Side-chain choices in a minibinder against a glutaredoxin domain

The target is a glutaredoxin domain-containing protein, and the binder is a 76-residue minibinder that faces it with two helices.

Target sequence: MVTIYSKIPCTTCEQAKNVLKSRGVEFEVLVLDKDYTMENLMDKLDELGMMGFRTFPLIVQDGKGFTFNTIGEIK

Starting binder sequence: GGGESEEERRRREFRRFLEEMRRFLLRKARREPPEVVLAYYEAYVRLYEEMVDRPASERERREAERVLARVLREAQ

A model of the two together, with the target as the first chain:
Amino acid sequence: MVTIYSKIPCTTCEQAKNVLKSRGVEFEVLVLDKDYTMENLMDKLDELGMMGFRTFPLIVQDGKGFTFNTIGEIK
Amino acid sequence: GGGESEEERRRREFRRFLEEMRRFLLRKARREPPEVVLAYYEAYVRLYEEMVDRPASERERREAERVLARVLREAQ
Repeated sequence: MVTIYSKIPCTTCEQAKNVLKSRGVEFEVLVLDKDYTMENLMDKLDELGMMGFRTFPLIVQDGKGFTFNTIGEIK
Repeated sequence: GGGESEEERRRREFRRFLEEMRRFLLRKARREPPEVVLAYYEAYVRLYEEMVDRPASERERREAERVLARVLREAQ
């Protein structure tokens, strides 16, 4: 299962969804301030060892984190 | 309009952000060295800027830096 931590508005988040859709990868979307808080995101980034994270979205698969730049590594 | 100006709302939201960041950084500072706490701080501020879709103002940066400085002193 792939989870996208997104916000609104976010063009890159929409691009990420489109990439995963086109690859047939199942995913769910969480939206900042609707489904999670900034503190929740910080705790997730800490858990993933991703304190260098700079730009939405955060993409998580099986406890491993990705960004749009590394989305191609998701299987 | 009614009840709260945009400037007042922005200040209230920023104060809430500072409070949340302070609590988070204090939790981390009890178990992590200062360079790690600084990395959390930088990530937190970048996320704030991403959320508000603009760079933090000089005032906002100074207030956030004071929070960080206090956290680091309290963790010593």

The site on the target combines a helix, where nonpolar M38, L41, M42 and L45 lie beside acidic E39, D43 and D46, with loops that supply K7, L32, D33, M51 and the stretch from F53 to F56. All structures and binding effects described here are model predictions, not experimental findings. Each design is made from, and compared with, the parent sequence, meaning the best one so far.

What does E50V, in the binder's second helix, do to binding? It is predicted to weaken binding greatly. Binder E50 lies against target K7, T55 and F56 and hydrogen bonds to the F56 backbone. With valine there is no reliable model of the complex, plausibly because its short side chain can neither reach as far nor form that bond.

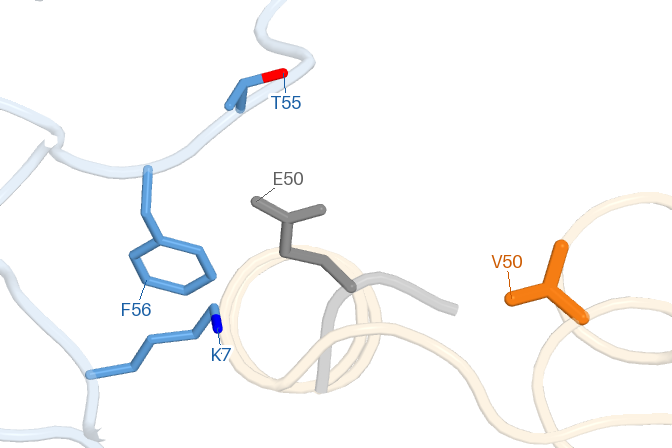
E50V overlaid on the parent pose near target K7, T55 and F56, with the old side chain in gray, the new one in orange and target residues in blue. Each close-up shows one of several predicted models, with close polar atoms joined by dashes; a bond that most other predictions lack is treated as absent in the text.

How does F17Y+Y40T, with a mutation in each helix, compare? It comes out behind in the prediction. Binder Y17 keeps the phenylalanine's contact with target M38, but T40 gives up the tyrosine's hydrogen bond to target D46 and only grazes M42 and M51. Binder L47 also loses target L41 and M42. Position 40 looks the likelier cause, though the pair does not isolate it.

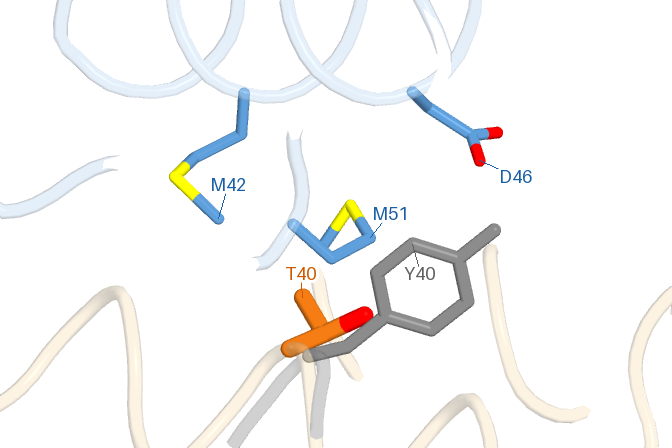
Y40T beside target M42, D46 and M51.

What happens with F24Q, in the first helix? Predicted binding is sharply reduced. Binder F24 rests on target M42 and D43, and the glutamine design cannot be placed with confidence. A polar amide is probably a poor substitute for a broad ring against methionine.

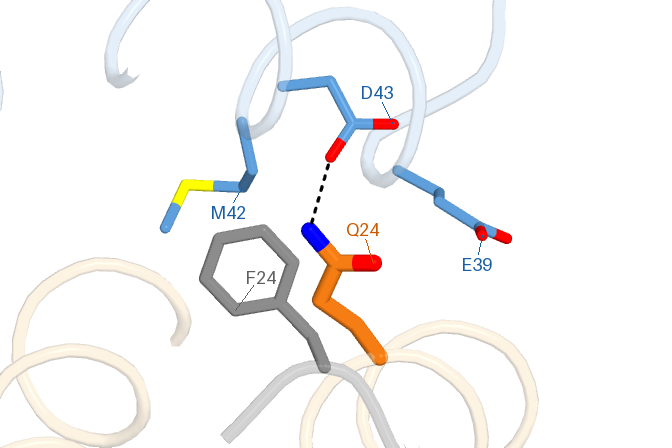
F24Q with target E39, M42 and D43.

How does E50W fare? This design is predicted to bind far more weakly. The glutamate's fit against target K7, T55 and F56 gives way to an uncertain binding arrangement. Tryptophan has plenty of reach, so taken with valine, the result suggests that this spot needs a slender, polar side chain.

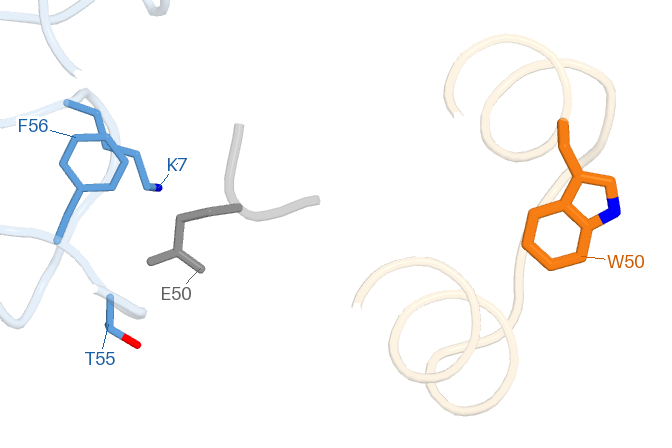
E50W overlaid on the parent pose, with target K7, T55 and F56.

What is the effect of F24M+Y40L? It falls far behind in the prediction. In the parent sequence, these two rings cover target M42, D43, D46 and M51, and without them no dependable pose emerges. Both replacements are hydrophobic, so greasiness alone seems insufficient, although the loss cannot be divided between them.

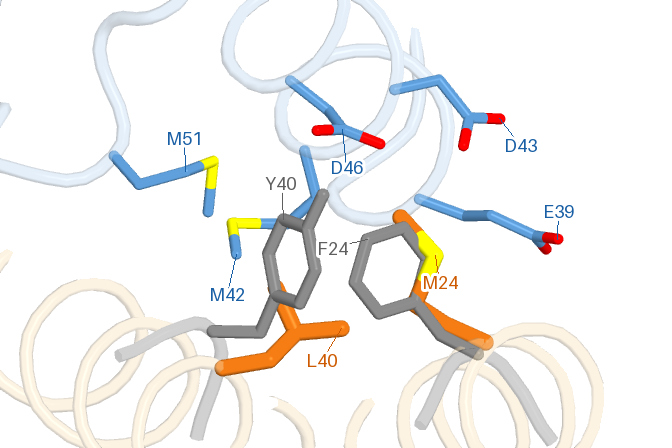
F24M+Y40L with target E39, M42, D43, D46 and M51.

What about M51A, in the binder's second helix? It is predicted to strengthen binding greatly, and this design becomes the parent sequence. The methionine lies against target L32 and M38, whereas alanine only brushes these residues, K7 and F56. Meanwhile, binder D53, in the nearby loop, gains a salt bridge to target K7. Removing bulk may let that charged pair approach.

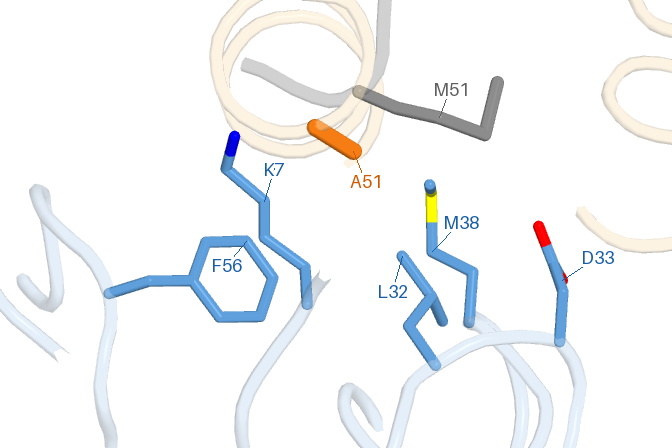
Binder M51A among target K7, L32, D33, M38 and F56.

Where does E20T+F24A, both in the first helix, stand? Predicted binding is much reduced. Binder T20 meets target E39, which the glutamate scarcely reaches, but A24 keeps only E39 and loses the ring's contacts with target M42 and D43. Salt bridges from binder R23 to target E39 and binder R27 to target D43 also disappear. Given F24Q, the missing ring is the main suspect, though E20T may contribute.

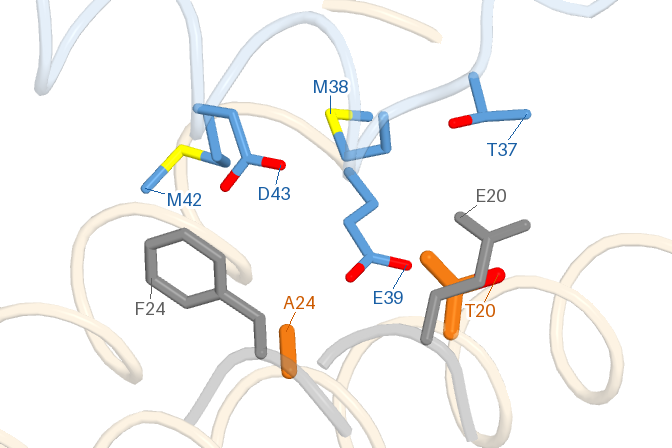
E20T+F24A with target T37, M38, E39, M42 and D43.

How does Y44N, in the second helix, change things? It comes out ahead in the prediction and is carried forward. The tyrosine contacts target M38 and M42 and hydrogen bonds to the E39 backbone, while asparagine retains only M42. However, binder E20 now bonds to the target M38 backbone and lies against E39, and binder R46 no longer sits near the like charge of target R54. The smaller residue may allow its neighbors to settle more favorably.

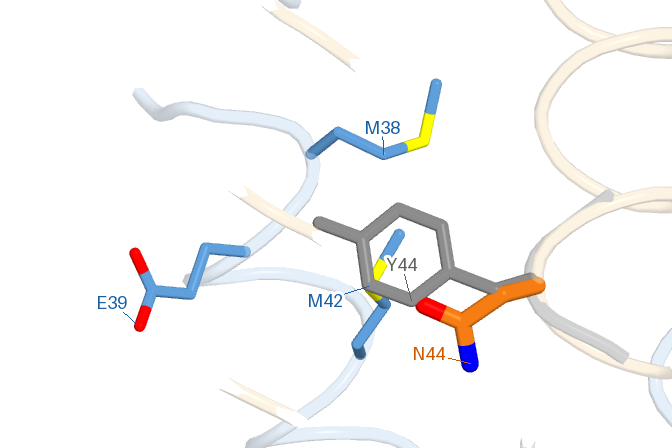
Y44N next to target M38, E39 and M42.

What does E50V do in this parent sequence? It is again predicted to weaken binding severely. Here the glutamate runs along target R54, T55 and F56, still bonded to the F56 backbone, and valine leaves the pose unresolved. The mutations at binder positions 44 and 51 evidently do not make this contact dispensable.

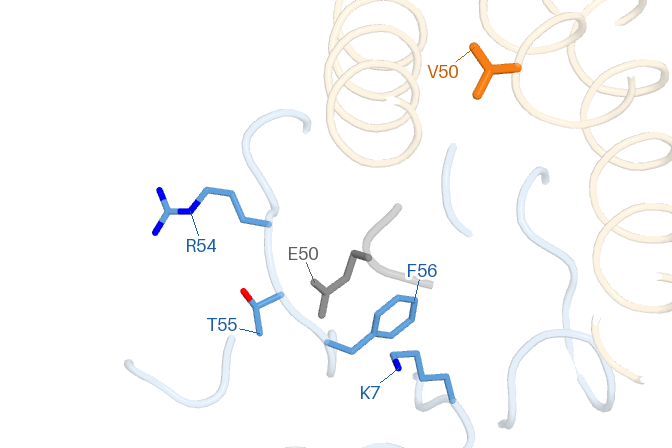
E50V overlaid on the parent pose, with target K7, R54, T55 and F56.

How does A51Y compare? The design is predicted to bind more weakly. Where alanine makes only glancing contact, tyrosine presses on target L32 and M38 and hydrogen bonds to D33, but the salt bridge from binder D53 to target K7 is lost. As with methionine, bulk here appears to cost more than its contacts return.

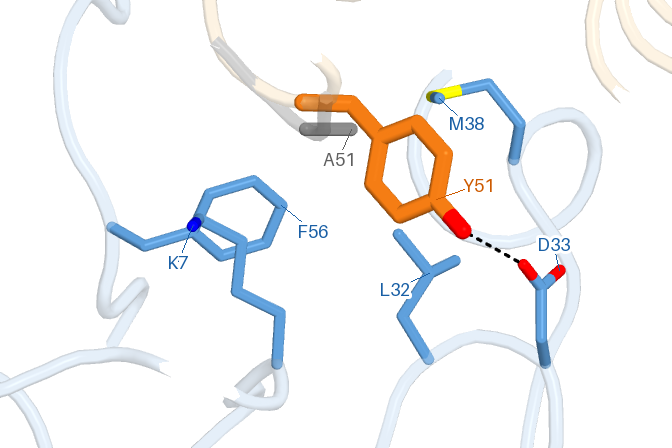
A51Y among target K7, L32, D33, M38 and F56.

What follows from F24E? Predicted binding drops steeply. The ring's packing against target M42 and D43 is removed, and the model finds no convincing placement for the binder. As with glutamine, the loss of nonpolar surface probably matters, and a negative charge beside target E39 and D43 may add repulsion.

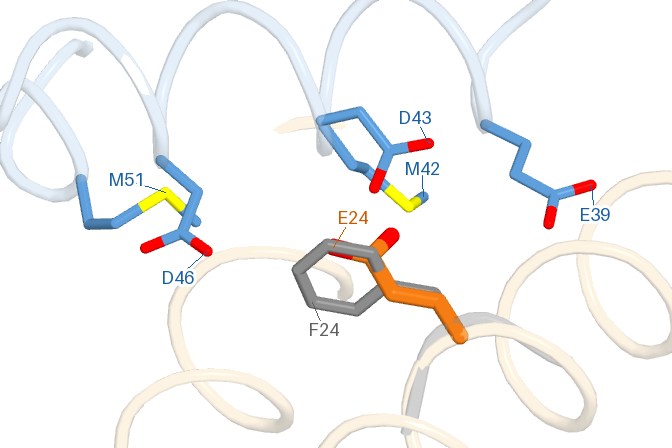
F24E overlaid on the parent pose, with target E39, M42, D43, D46 and M51.

What does F17I do in the first helix? It comes out behind in the prediction. Binder F17 reaches target M42 in this parent sequence, whereas isoleucine merely skims M38, and binder R46 is back near target R54. The shorter, branched side chain seems unable to span the same gap.

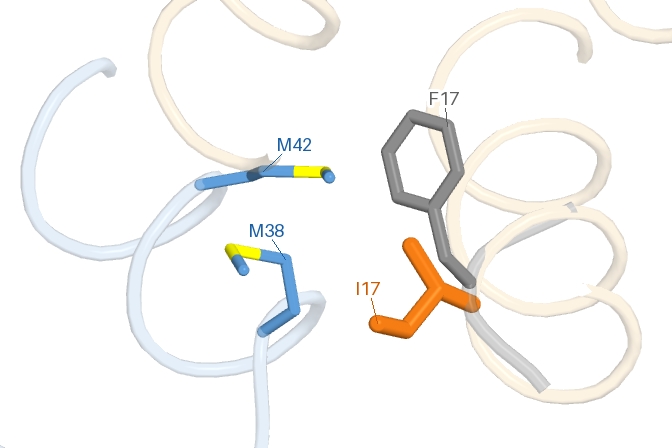
F17I near target M38 and M42.

How does Y48F+E50Q, both in the second helix, fare? Predicted binding is improved, and both mutations join the parent sequence. Either ring at binder position 48 hardly meets target M38. Binder Q50 stays against target R54 and F56 but loses T55 and the backbone hydrogen bond, so that bond appears optional. Binder A51 gains packing with target F56, while binder R46 approaches target R54. These mixed changes do not clearly explain the gain, and neither mutation can be credited alone.

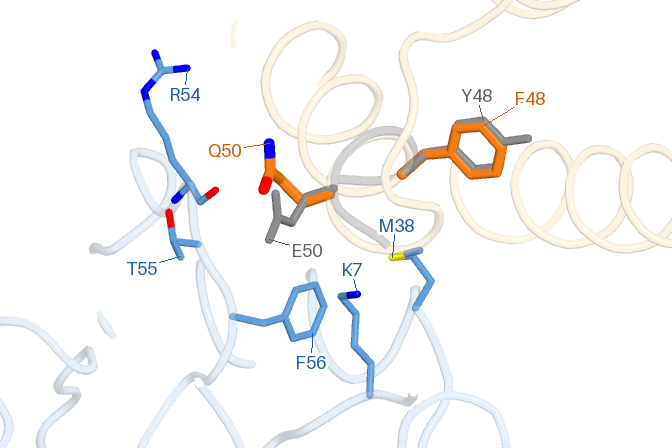
Y48F+E50Q with target K7, M38, R54, T55 and F56.

What about F17Q+Q50D? This design is predicted to bind much more weakly. Binder Q17 loses target M42, and binder E20 and R23 lose contacts with target E39. Binder D50 hydrogen bonds to target T55 and the F56 backbone, but gives up the glutamine's packing on R54 and F56. Either mutation could be responsible, and the new hydrogen bonds apparently do not compensate.

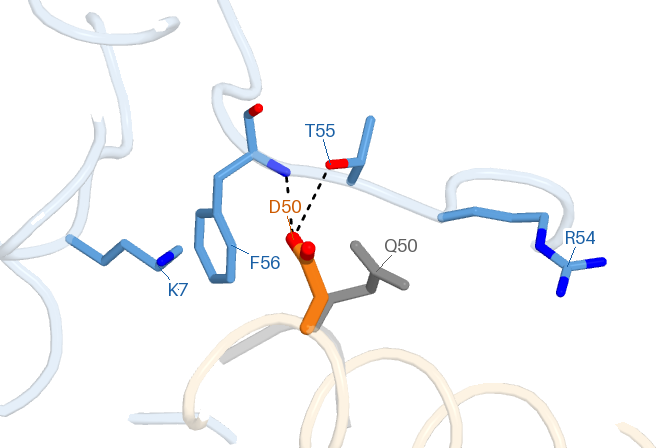
Q50D beside target K7, R54, T55 and F56.

What is the effect of R16Y, in the first helix? It lands far behind in the prediction. Binder R16 forms a salt bridge with target D33, whereas tyrosine finds no consistent partner. Binder F17 also loses target M42 and binder A51 loses target F56, although binder L47 gains M42. The charge pair may hold this edge of the interface in place.

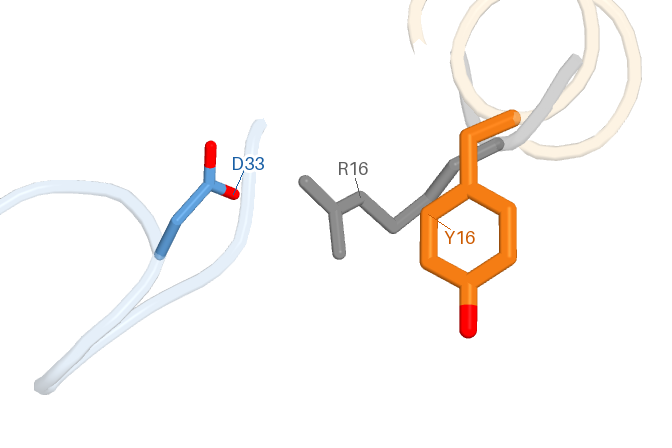
R16Y near target D33.

Where does E20R+A51Y stand? It is predicted to weaken binding greatly. In the parent sequence, binder E20 hydrogen bonds to the backbone of target M38 and E39, and binder A51 fits against target M38 and F56. The new design has no trustworthy pose. Arginine cannot accept hydrogen bonds as glutamate does, and A51Y alone is unfavorable in an earlier parent, so both may contribute.

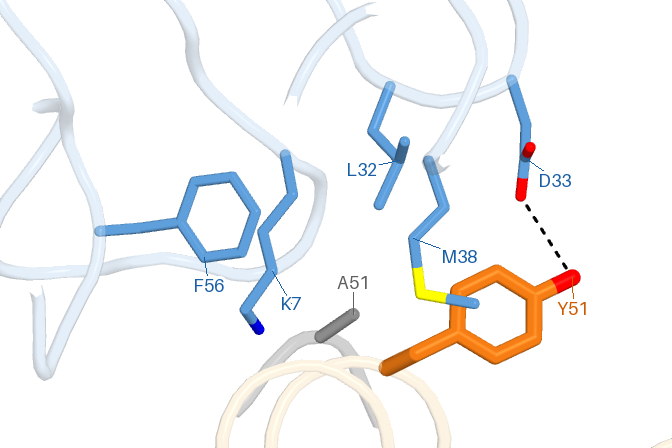
A51Y with target K7, L32, D33, M38 and F56.

How does L47V, in the second helix, compare? Predicted binding is essentially unchanged, and the parent sequence keeps leucine. Binder L47 sits among target M38, L41, L45, F53 and F56, while valine touches M38, M42 and F56. Binder F17 loses target M42, but binder R46 gains hydrogen bonds to the backbone of target M51 and F53, which may offset the lost packing.

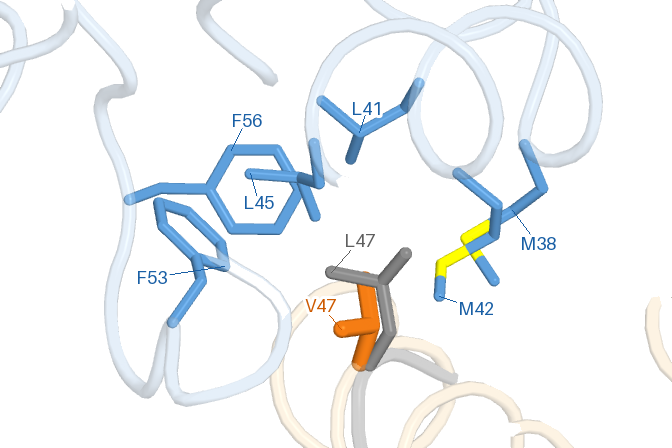
L47V among target M38, L41, M42, L45, F53 and F56.

The best design overall carries Y44N+Y48F+E50Q+M51A. It is predicted to bind far more tightly than the starting sequence, with a confidently modelled interface.

Its sequence is: GGGESEEERRRREFRRFLEEMRRFLLRKARREPPEVVLAYYEANVRLFEQAVDRPASERERREAERVLARVLREAQ

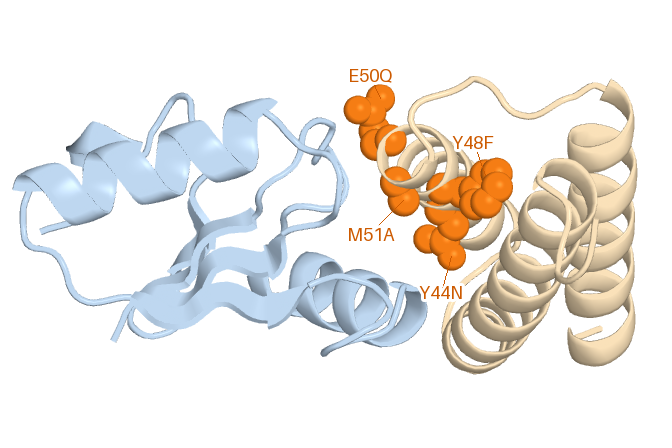
The whole final complex, with the target in pale blue, the binder in pale orange and the side chains that differ from the start as orange spheres.

Against this target, the predictions favor a nonpolar center: binder F17 and F24 on target M42, and leucine or valine at binder position 47 against target M38 and F56. Every design that replaces F24 falls far behind. Binder Y40 on target D46 and M51 also looks worth keeping, though it is only changed alongside other mutations. Around this center they favor complementary charges, pairing binder R16 with target D33, binder R23, R27 and K28 with target E39, D43 and D46, and binder D53 with target K7, while binder E20 bonds to the target backbone.

The predictions also favor a small residue at binder position 51, asparagine over tyrosine at 44, and a long, slender polar side chain at 50, either glutamate or glutamine, the latter tested together with F48. They disfavor bulk at 51, valine or tryptophan at 50, and the loss of R16 or of the rings at 17 and 24. A side chain's own contacts are an incomplete guide here, because a smaller residue can come out ahead in the prediction when its neighbors gain interactions.